# Designing an antibody against a PRD domain-containing protein

The starting design is an antibody Fv set against a patch of helices and loops on a PRD domain-containing protein from Enterobacterales.

Target sequence: MAFIRTLLEGRNITPNAVQEQMLTSHVRAMAHRSLTGEPLPEVEESLFEEISADSLEMAKAVVEQFGNLPVEEAWLLSVHFEVAKDNL

Starting design: VH: EVQLVQSGAEVKKPGESLKISCKGSGYTFTDYDLHWVRQAPGQRLEWMGSIKPKTGETAYNQKFKDRFVFSLDTSVSTAYLQISSLKAEDTAVYYCARKHLLALGYWGQGTTVTVSS VL: DIQMTQSPSSVSASVGDRVTITCSASQGVYKFLNWYQQKPGKAPKLLIYHAGILHSGVPSRFSGSGSGTDFTLTISSLQPEDFATYYCQYFGAYTSTFGGGTKLEIK

This is the structural model for those sequences.
């Protein structure tokens, strides 16, 4: 979570309280999958076409920190970053 | 402000055709998928299908593949739903809706279509 | 084809009550499940997407949970303006399905 807060602050993004709870829950699920090897269900890339490059870039950086998660984890995580941009 | 404005109510007879318009404003029209949703009186929402303005690619609910055609005029940021050979069961409110992330975040006001003899 | 079953089909409740509405998918949809509110004569309004992400401007008394096949929408303290019909929606890349709706009536 500290790494994620650093990324968001660097891009001037502040999640609201509900968004932060959802993001934390999602990251805990990612950590569980990383530790256990539990697979992520198949997701279609085309659902995420409107995600901005910077949100996807942040999500990829977080996924790389785990070292063993598939790129689909970055697509799902990026939604949470994109939603937080709408708090302006 | 994102807005979707649909054409006005239609009263039609069986066998006629109609074309509902949905004009998008306040956003880049080609960047977001557009969906069509039907609601017959007192019934649930029914997903009819979608169209990608960037490519023209469509996806249809199999129920609506026969007489229902989605199209676009990107020069005026407008999507169309054409219904041919109208039947009484086509009486419904027809909505256009724009994708927002993983959902339909923006909706037109609806176009009421009444098909009766 | 994925079918969405909502329950209950209607519910009566009082202002201040906690209300829970459920949605079941015929097969796993992970978290690709949305919730909408529709008032009579109006277009649906997005409340929650991806099982639990609250749409911008939606009051925090609305929450969603679930994954896989079973999902809930919860209103923690019912308000008079919450009288409406609520729909769940499976949102896939190439297809989508709405549930049958739940009519919420305020006593």
């Amino acid at each position: 979570m500290a790494f994620i807060r650093t990324l968001l602050e660097g891009r001037n993004i502040t999640p609201n309280a509900v968004q932060e709870q959802m993001l934390t829950s999602h990251v805990r699920a990612m950590a569980h999958r990383s530790l256990t090897g539990e697979p992520l269900p198949e997701v279609e890339e085309s659902l995420f076409e409107e995600i901005s490059a910077d949100s996807l870039e942040m999500a990829k950086a977080v996924v790389e920190q785990f070292g063993n998660l598939p790129v689909e984890e970055a697509w799902l995580l990026s939604v949470h970053f994109e939603v937080a941009k709408d708090n302006l | 402000e994102v807005q979707l404005v649909q054409s006005g109510a239609e009263v039609k007879k069986p066998g006629e055709s109609l074309k509902i318009s949905c004009k998008g404003s306040g956003y880049t029209f080609t960047d977001y998928d557009l969906h069509w949703v039907r609601q017959a009186p007192g019934q649930r929402l029914e997903w009819m299908g979608s169209i990608k303005p960037k490519t023209g690619e469509t996806a249809y609910n199999q129920k609506f593949k026969d007489r229902f055609v989605f199209s676009l005029d990107t020069s005026v940021s407008t999507a169309y739903l054409q219904i041919s050979s109208l039947k009484a069961e086509d009486t419904a409110v027809y909505y256009c809706a724009r994708k927002h992330l993983l959902a339909l975040g923006y909706w037109g006001q609806g176009t009421t279509v009444t098909v009766s003899s | 084809d994925i079918q969405m079953t909502q329950s209950p089909s209607s519910v009566s409740a009082s202002v201040g009550d906690r209300v829970t509405i459920t949605c079941s998918a015929s097969q796993g949809v992970y978290k690709f499940l949305n919730w909408y509110q529709q008032k009579p004569g109006k277009a649906p309004k997005l409340l929650i997407y991806h099982a639990g992400i609250l749409h911008s401007g939606v009051p925090s008394r609305f929450s969603g949970s679930g994954s896989g096949t079973d999902f809930t929408l919860t209103i923690s303290s019912l308000q008079p303006e919450d009288f409406a019909t609520y729909y769940c929606q499976y949102f896939g890349a190439y297809t989508s399905t709405f549930g049958g709706g739940t009519k919420l009536e305020i006593k």

Numbering runs sequentially along each chain. The heavy chain meets the target's acidic Glu49, Glu50 and Glu82, and joins the light chain around target Leu47 and Phe48. The light chain also covers target His80 and Val83. All structures and binding effects here are a model's estimates, not measurements.

## Step 1: Light-chain I53H/A93K

Light-chain Ile53 touches target His80 and Val83, while Ala93 touches target Glu44 and Leu47. Is binding predicted to survive I53H/A93K intact?

Result: No, it weakens. His53 adds target Met22 and Lys93 adds Ser46, but heavy-chain Leu102 loses target Val79, and other nearby contacts slip. Neither mutation can be blamed individually.

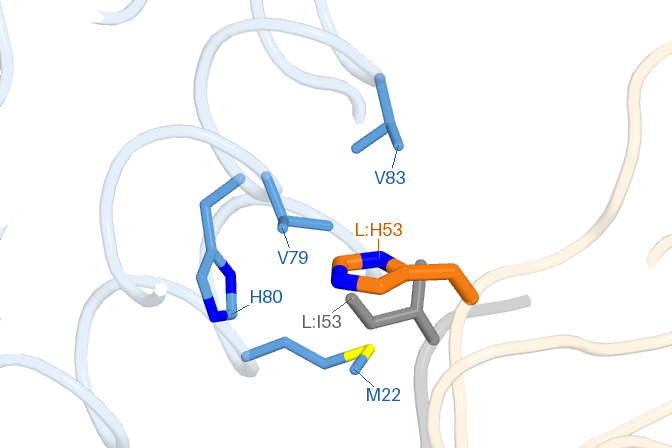
Light-chain I53H with target Met22, His80 and Val83; close-ups show old side chains gray, new ones orange and target residues blue. Dashes in these pictures mark polar contacts in a single prediction; the discussion ignores those that don't recur across predictions.

## Step 2: Heavy-chain L102N/light-chain I53L

Heavy-chain Leu102 rests against target Leu47, Phe48 and Val79, and light-chain Ile53 against His80 and Val83. True or false: L102N/I53L is predicted to outperform the current lead.

Result: False, it would underperform. Asn102 keeps only Leu47, and Leu53 trades His80 for Met22. Polar asparagine probably suits this hydrophobic patch poorly, though either mutation could contribute.

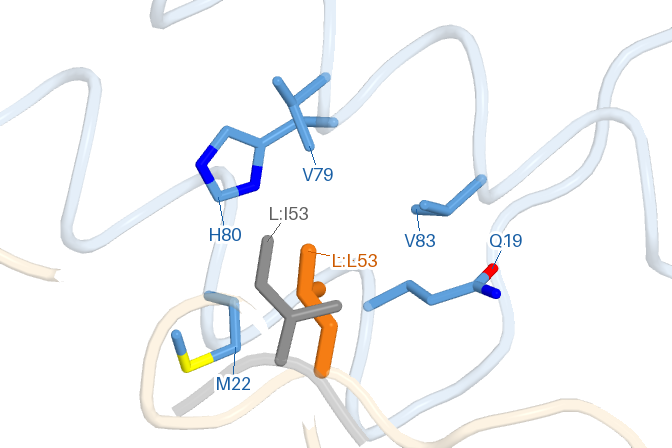
Light-chain I53L with target Met22, His80 and Val83.

## Step 3: Heavy-chain L101R

Heavy-chain Leu101 lies against target Glu50 and Glu82, and its backbone hydrogen-bonds to Glu50. Is L101R a predicted improvement or regression?

Result: An improvement, and it becomes the current lead. Arg101 keeps the backbone bond, touches target Val83, hydrogen-bonds to Glu82's backbone and forms a salt bridge with Asp86. A long, positive side chain likely suits these acidic surroundings.

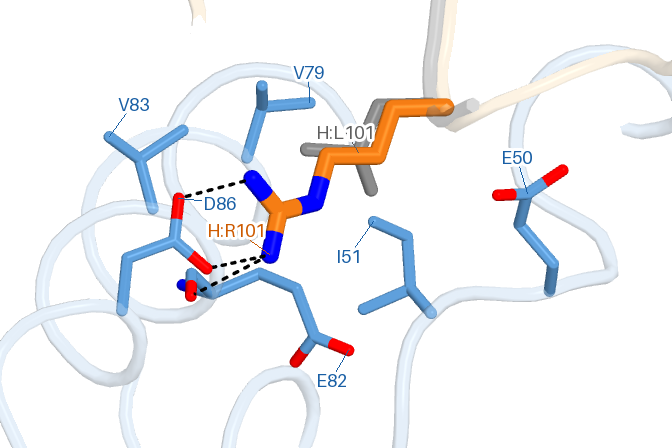
Heavy-chain L101R with target Glu50, Glu82, Val83 and Asp86.

## Step 4: Heavy-chain K99R

Heavy-chain Lys99 forms a salt bridge with target Glu50 and hydrogen-bonds to Leu47's backbone. Is K99R expected to enhance or reduce affinity?

Result: Neither, so the lead stands. Arg99 keeps both bonds and adds a salt bridge to target Glu49, while heavy-chain Leu102 loses target Phe48. Gain and loss may cancel.

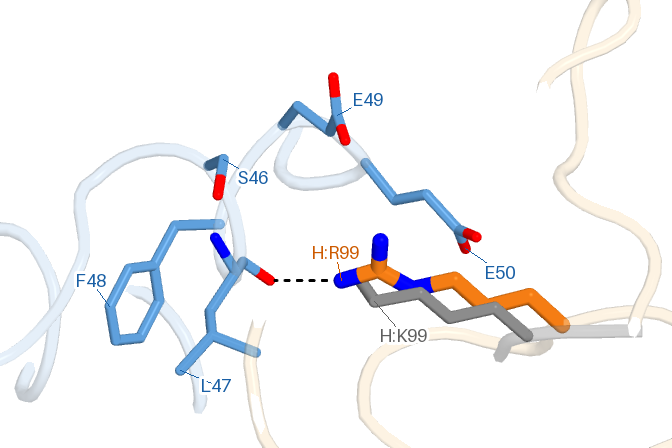
Heavy-chain K99R with target Leu47, Glu49 and Glu50.

## Step 5: Light-chain F32M/F91M

Light-chain Phe32 covers target Val43, Leu47 and Phe48, and Phe91 also meets Leu47. Does modelled binding survive F32M/F91M intact?

Result: No, it weakens sharply. Met32 loses Phe48, and Met91 only grazes Leu47. Flexible methionines probably cover this surface less snugly than flat rings, though their separate effects are unknown.

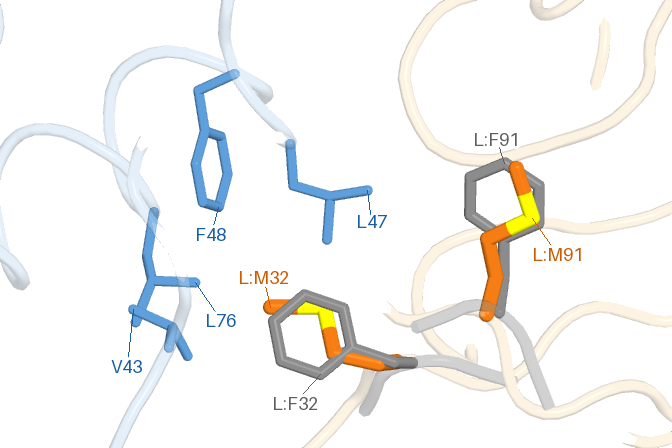
Light-chain F32M/F91M with target Val43, Leu47 and Phe48.

## Step 6: Heavy-chain R101P

Heavy-chain Arg101 bonds to target Glu50, Glu82 and Asp86. True or false: R101P is predicted to bind better than the current lead.

Result: False, it would underperform. Pro101 touches only target Ile51. Proline has neither a charge nor a backbone NH, which probably explains the lost bonds.

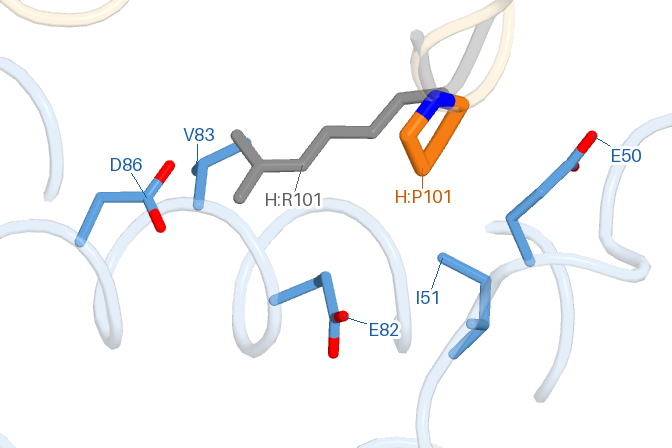
Heavy-chain R101P with target Glu50, Ile51, Glu82 and Asp86.

## Step 7: Heavy-chain L102W

Heavy-chain Leu102 sits among target Leu47, Phe48 and Val79. For predicted binding, is L102W an improvement or a regression?

Result: A large regression. Trp102 reaches target Ile51 and hydrogen-bonds to Leu47's backbone, but loses Phe48. Heavy-chain Arg101 gains a salt bridge to target Glu82, yet its backbone bond to Glu50 disappears, as does heavy-chain Lys99's bond to Leu47. The bulky ring seems to displace its own loop.

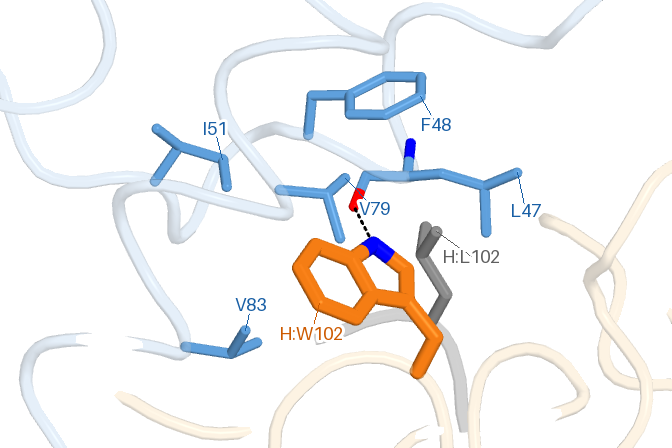
Heavy-chain L102W with target Leu47, Phe48, Ile51 and Val79.

## Step 8: Heavy-chain Y32F

Heavy-chain Tyr32 leans on target Glu50. Is Y32F expected to be affinity-enhancing or affinity-reducing?

Result: Neither, and the lead is unchanged. Phe32 makes the same contact, suggesting that the hydroxyl adds little.

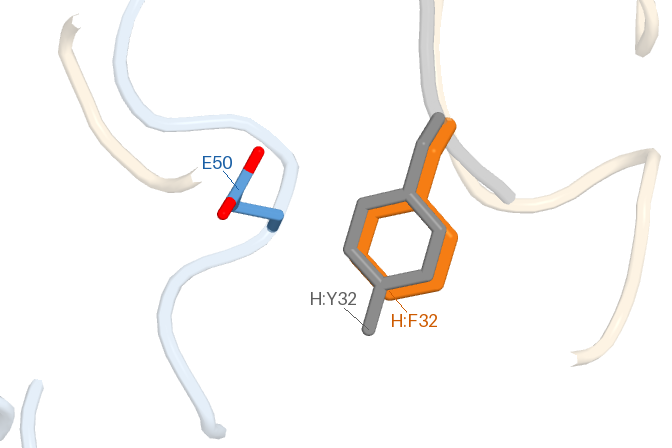
Heavy-chain Y32F with target Glu50.

## Step 9: Light-chain I53F

Light-chain Ile53 contacts target His80 and Val83. Is binding predicted to survive I53F intact?

Result: Yes, and it improves, so I53F joins the lead. Phe53 keeps both contacts and adds target Gln19 and Met22. Its broad ring probably spans these helical residues better than isoleucine can.

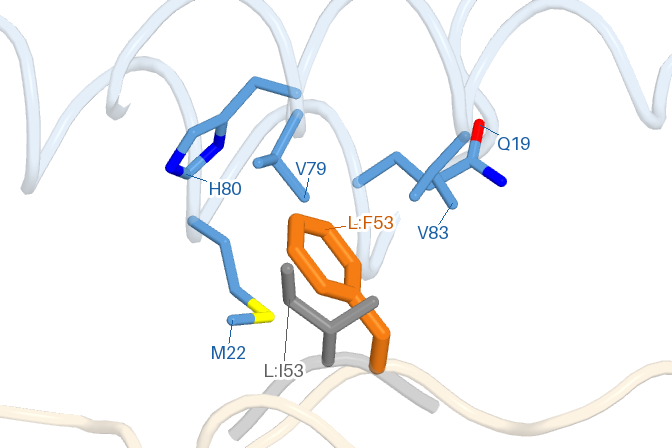
Light-chain I53F with target Gln19, Met22, His80 and Val83.

## Step 10: Heavy-chain K99R/light-chain Y94K

Heavy-chain Lys99 bonds to target Leu47 and Glu50, while light-chain Tyr94 now hydrogen-bonds to Glu44. True or false: K99R/Y94K is predicted to beat the current lead.

Result: False, the two would tie, and the lead stays. Arg99 again reaches target Glu49, but Lys94 hardly meets Glu44. Opposite charges evidently do not guarantee a salt bridge.

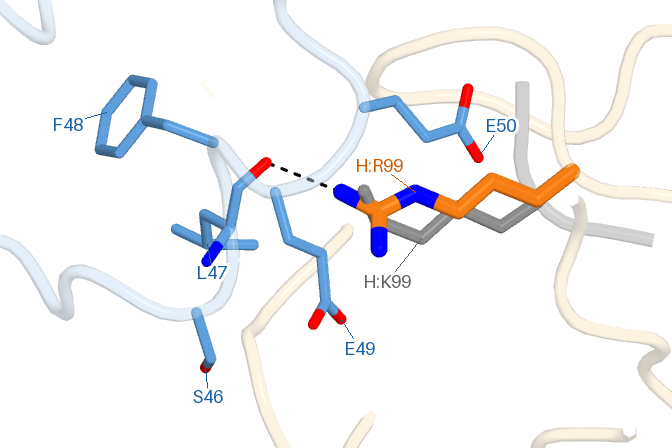
Heavy-chain K99R with target Leu47, Glu49 and Glu50.

## Step 11: Heavy-chain K99R/light-chain Y30M

Heavy-chain Lys99 holds target Leu47 and Glu50, and light-chain Tyr30 touches Pro41 and Leu76. Is K99R/Y30M a predicted improvement or regression?

Result: An improvement, and both mutations carry forward. Arg99 keeps lysine's bonds and lies against Glu50, while Met30 trades Leu76 for target Val43. K99R alone was neutral earlier, hinting that methionine's fit against this loop helps, but Y30M is not tested separately.

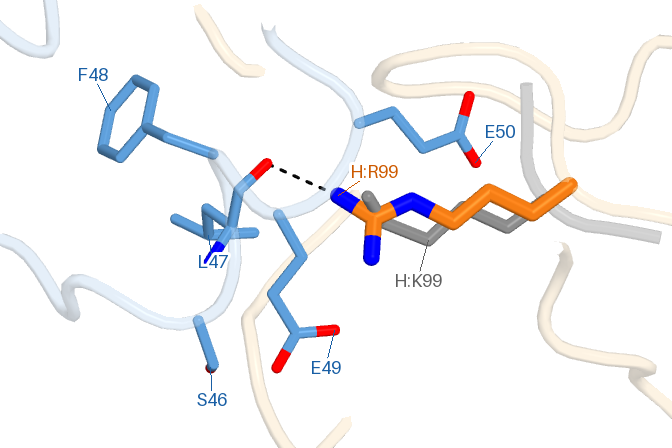
Heavy-chain K99R with target Leu47, Glu49 and Glu50.

## Step 12: Heavy-chain R101L/light-chain G52F

Heavy-chain Arg101 bonds to target Glu50, Glu82 and Asp86, while light-chain Gly52 brushes Val18 and Met22. Is R101L/G52F expected to enhance or reduce affinity?

Result: It is expected to reduce it. Phe52 settles against Met22, but Leu101 lacks the Asp86 salt bridge and the bond to Glu82. Step 3 points to arginine's loss as a likely cause, leaving G52F's own effect unclear.

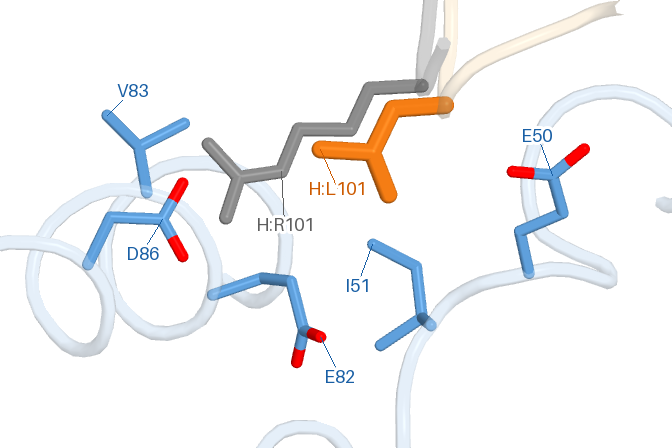
Heavy-chain R101L with target Glu50, Glu82 and Asp86.

## Step 13: Light-chain G92R

Light-chain Gly92 makes only glancing contact with target Leu47. Does predicted binding survive G92R intact?

Result: Yes, intact but no better, so the lead stands. Arg92 forms a salt bridge with target Glu44 and hydrogen-bonds to Glu42's backbone, while light-chain His50 loses target Val79. The contacts do not clearly explain why the new bonds bring no gain.

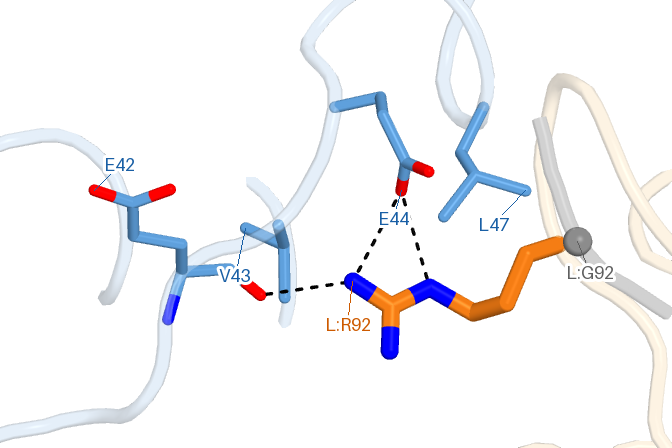
Light-chain G92R with target Glu42, Glu44 and Leu47.

## Step 14: Light-chain F53I

Light-chain Phe53 spans target Gln19, Met22, His80 and Val83. True or false: F53I is predicted to outperform the current lead.

Result: False, it would underperform. Ile53 keeps only Met22 and Val83, supporting the idea that the ring's reach matters.

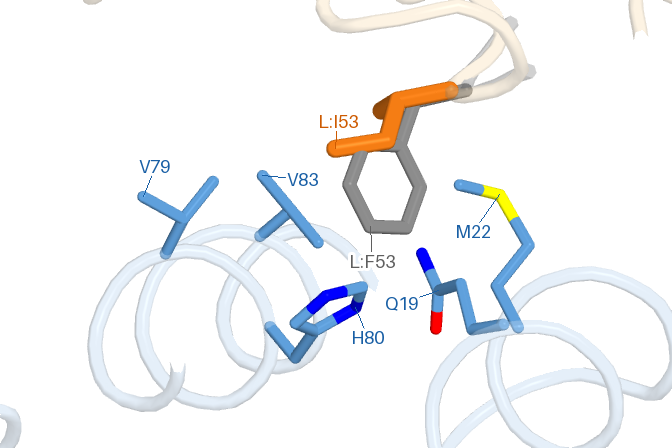
Light-chain F53I with target Gln19, Met22, His80 and Val83.

## Step 15: Light-chain F32G

Light-chain Phe32 now covers target Val43, Leu47, Phe48 and Leu76. For modelled binding, is F32G an improvement or a regression?

Result: A regression. Gly32 makes no lasting contact, presumably leaving this hydrophobic patch uncovered.

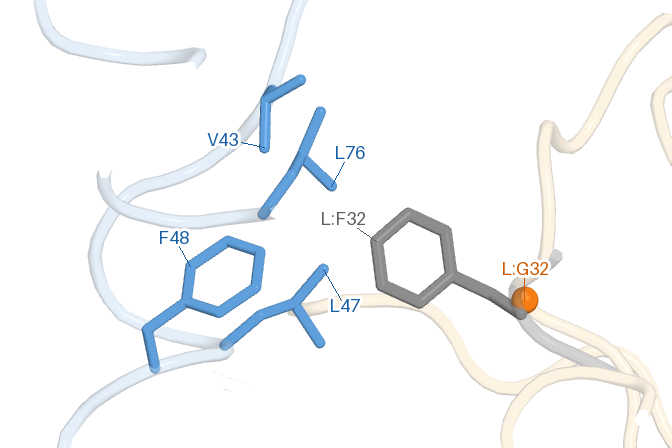
Light-chain F32G with target Val43, Leu47, Phe48 and Leu76.

## Step 16: Heavy-chain R101Y

Heavy-chain Arg101 touches target Val83 and bonds to Glu50, Glu82 and Asp86. Is R101Y expected to be affinity-enhancing or affinity-reducing?

Result: It is expected to be reducing. Tyr101 hydrogen-bonds to Glu50 and Glu82 and touches target Ile51, but loses Val83 and Asp86. Like leucine and proline, it lacks the positive charge this site appears to favor.

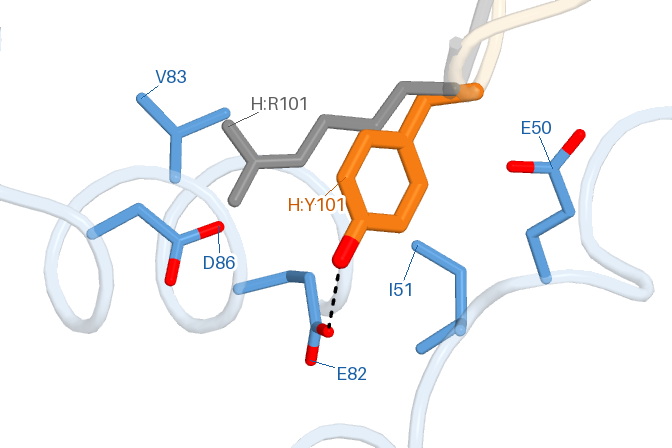
Heavy-chain R101Y with target Glu50, Ile51, Glu82 and Asp86.

## The final design and what the target wants

The best design comes from step 11 and carries heavy-chain K99R/L101R and light-chain Y30M/I53F. It is predicted to bind far better than the start, with a confidently modelled interface.

Final design: VH: EVQLVQSGAEVKKPGESLKISCKGSGYTFTDYDLHWVRQAPGQRLEWMGSIKPKTGETAYNQKFKDRFVFSLDTSVSTAYLQISSLKAEDTAVYYCARRHRLALGYWGQGTTVTVSS VL: DIQMTQSPSSVSASVGDRVTITCSASQGVMKFLNWYQQKPGKAPKLLIYHAGFLHSGVPSRFSGSGSGTDFTLTISSLQPEDFATYYCQYFGAYTSTFGGGTKLEIK

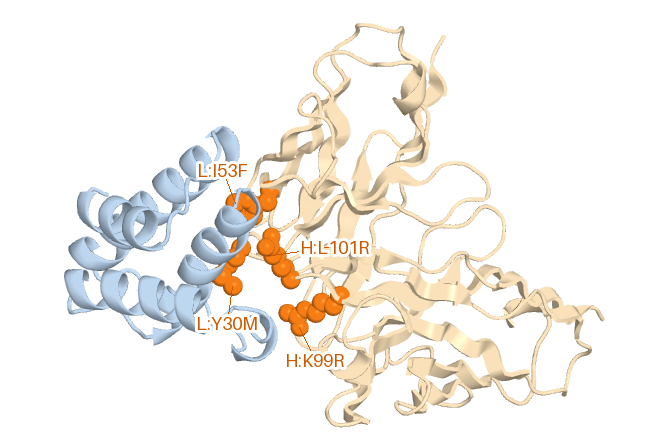
The whole final complex, with the target pale blue, the binder pale orange and side chains that differ from the start as orange spheres.

The predictions favor positive charge facing the target's acidic residues: arginine at heavy-chain 101 to reach Asp86, and lysine or arginine at heavy-chain 99 for Glu50. Tyrosine and phenylalanine serve equally at heavy-chain 32.

On the target's hydrophobic surface around Leu47, they favor leucine at heavy-chain 102 and phenylalanine at light-chain 32, probably also at 91. Phenylalanine at light-chain 53 best links target Gln19 and Met22 to His80 and Val83. Methionine at light-chain 30 is favored in combination with heavy-chain Arg99.

They argue against uncharged residues at heavy-chain 101, tryptophan and possibly asparagine at heavy-chain 102, and stripping the light-chain rings from around target Leu47. No variant adding positive charge near target Glu44 improves predicted binding, so extra contacts alone are no reason to keep a mutation.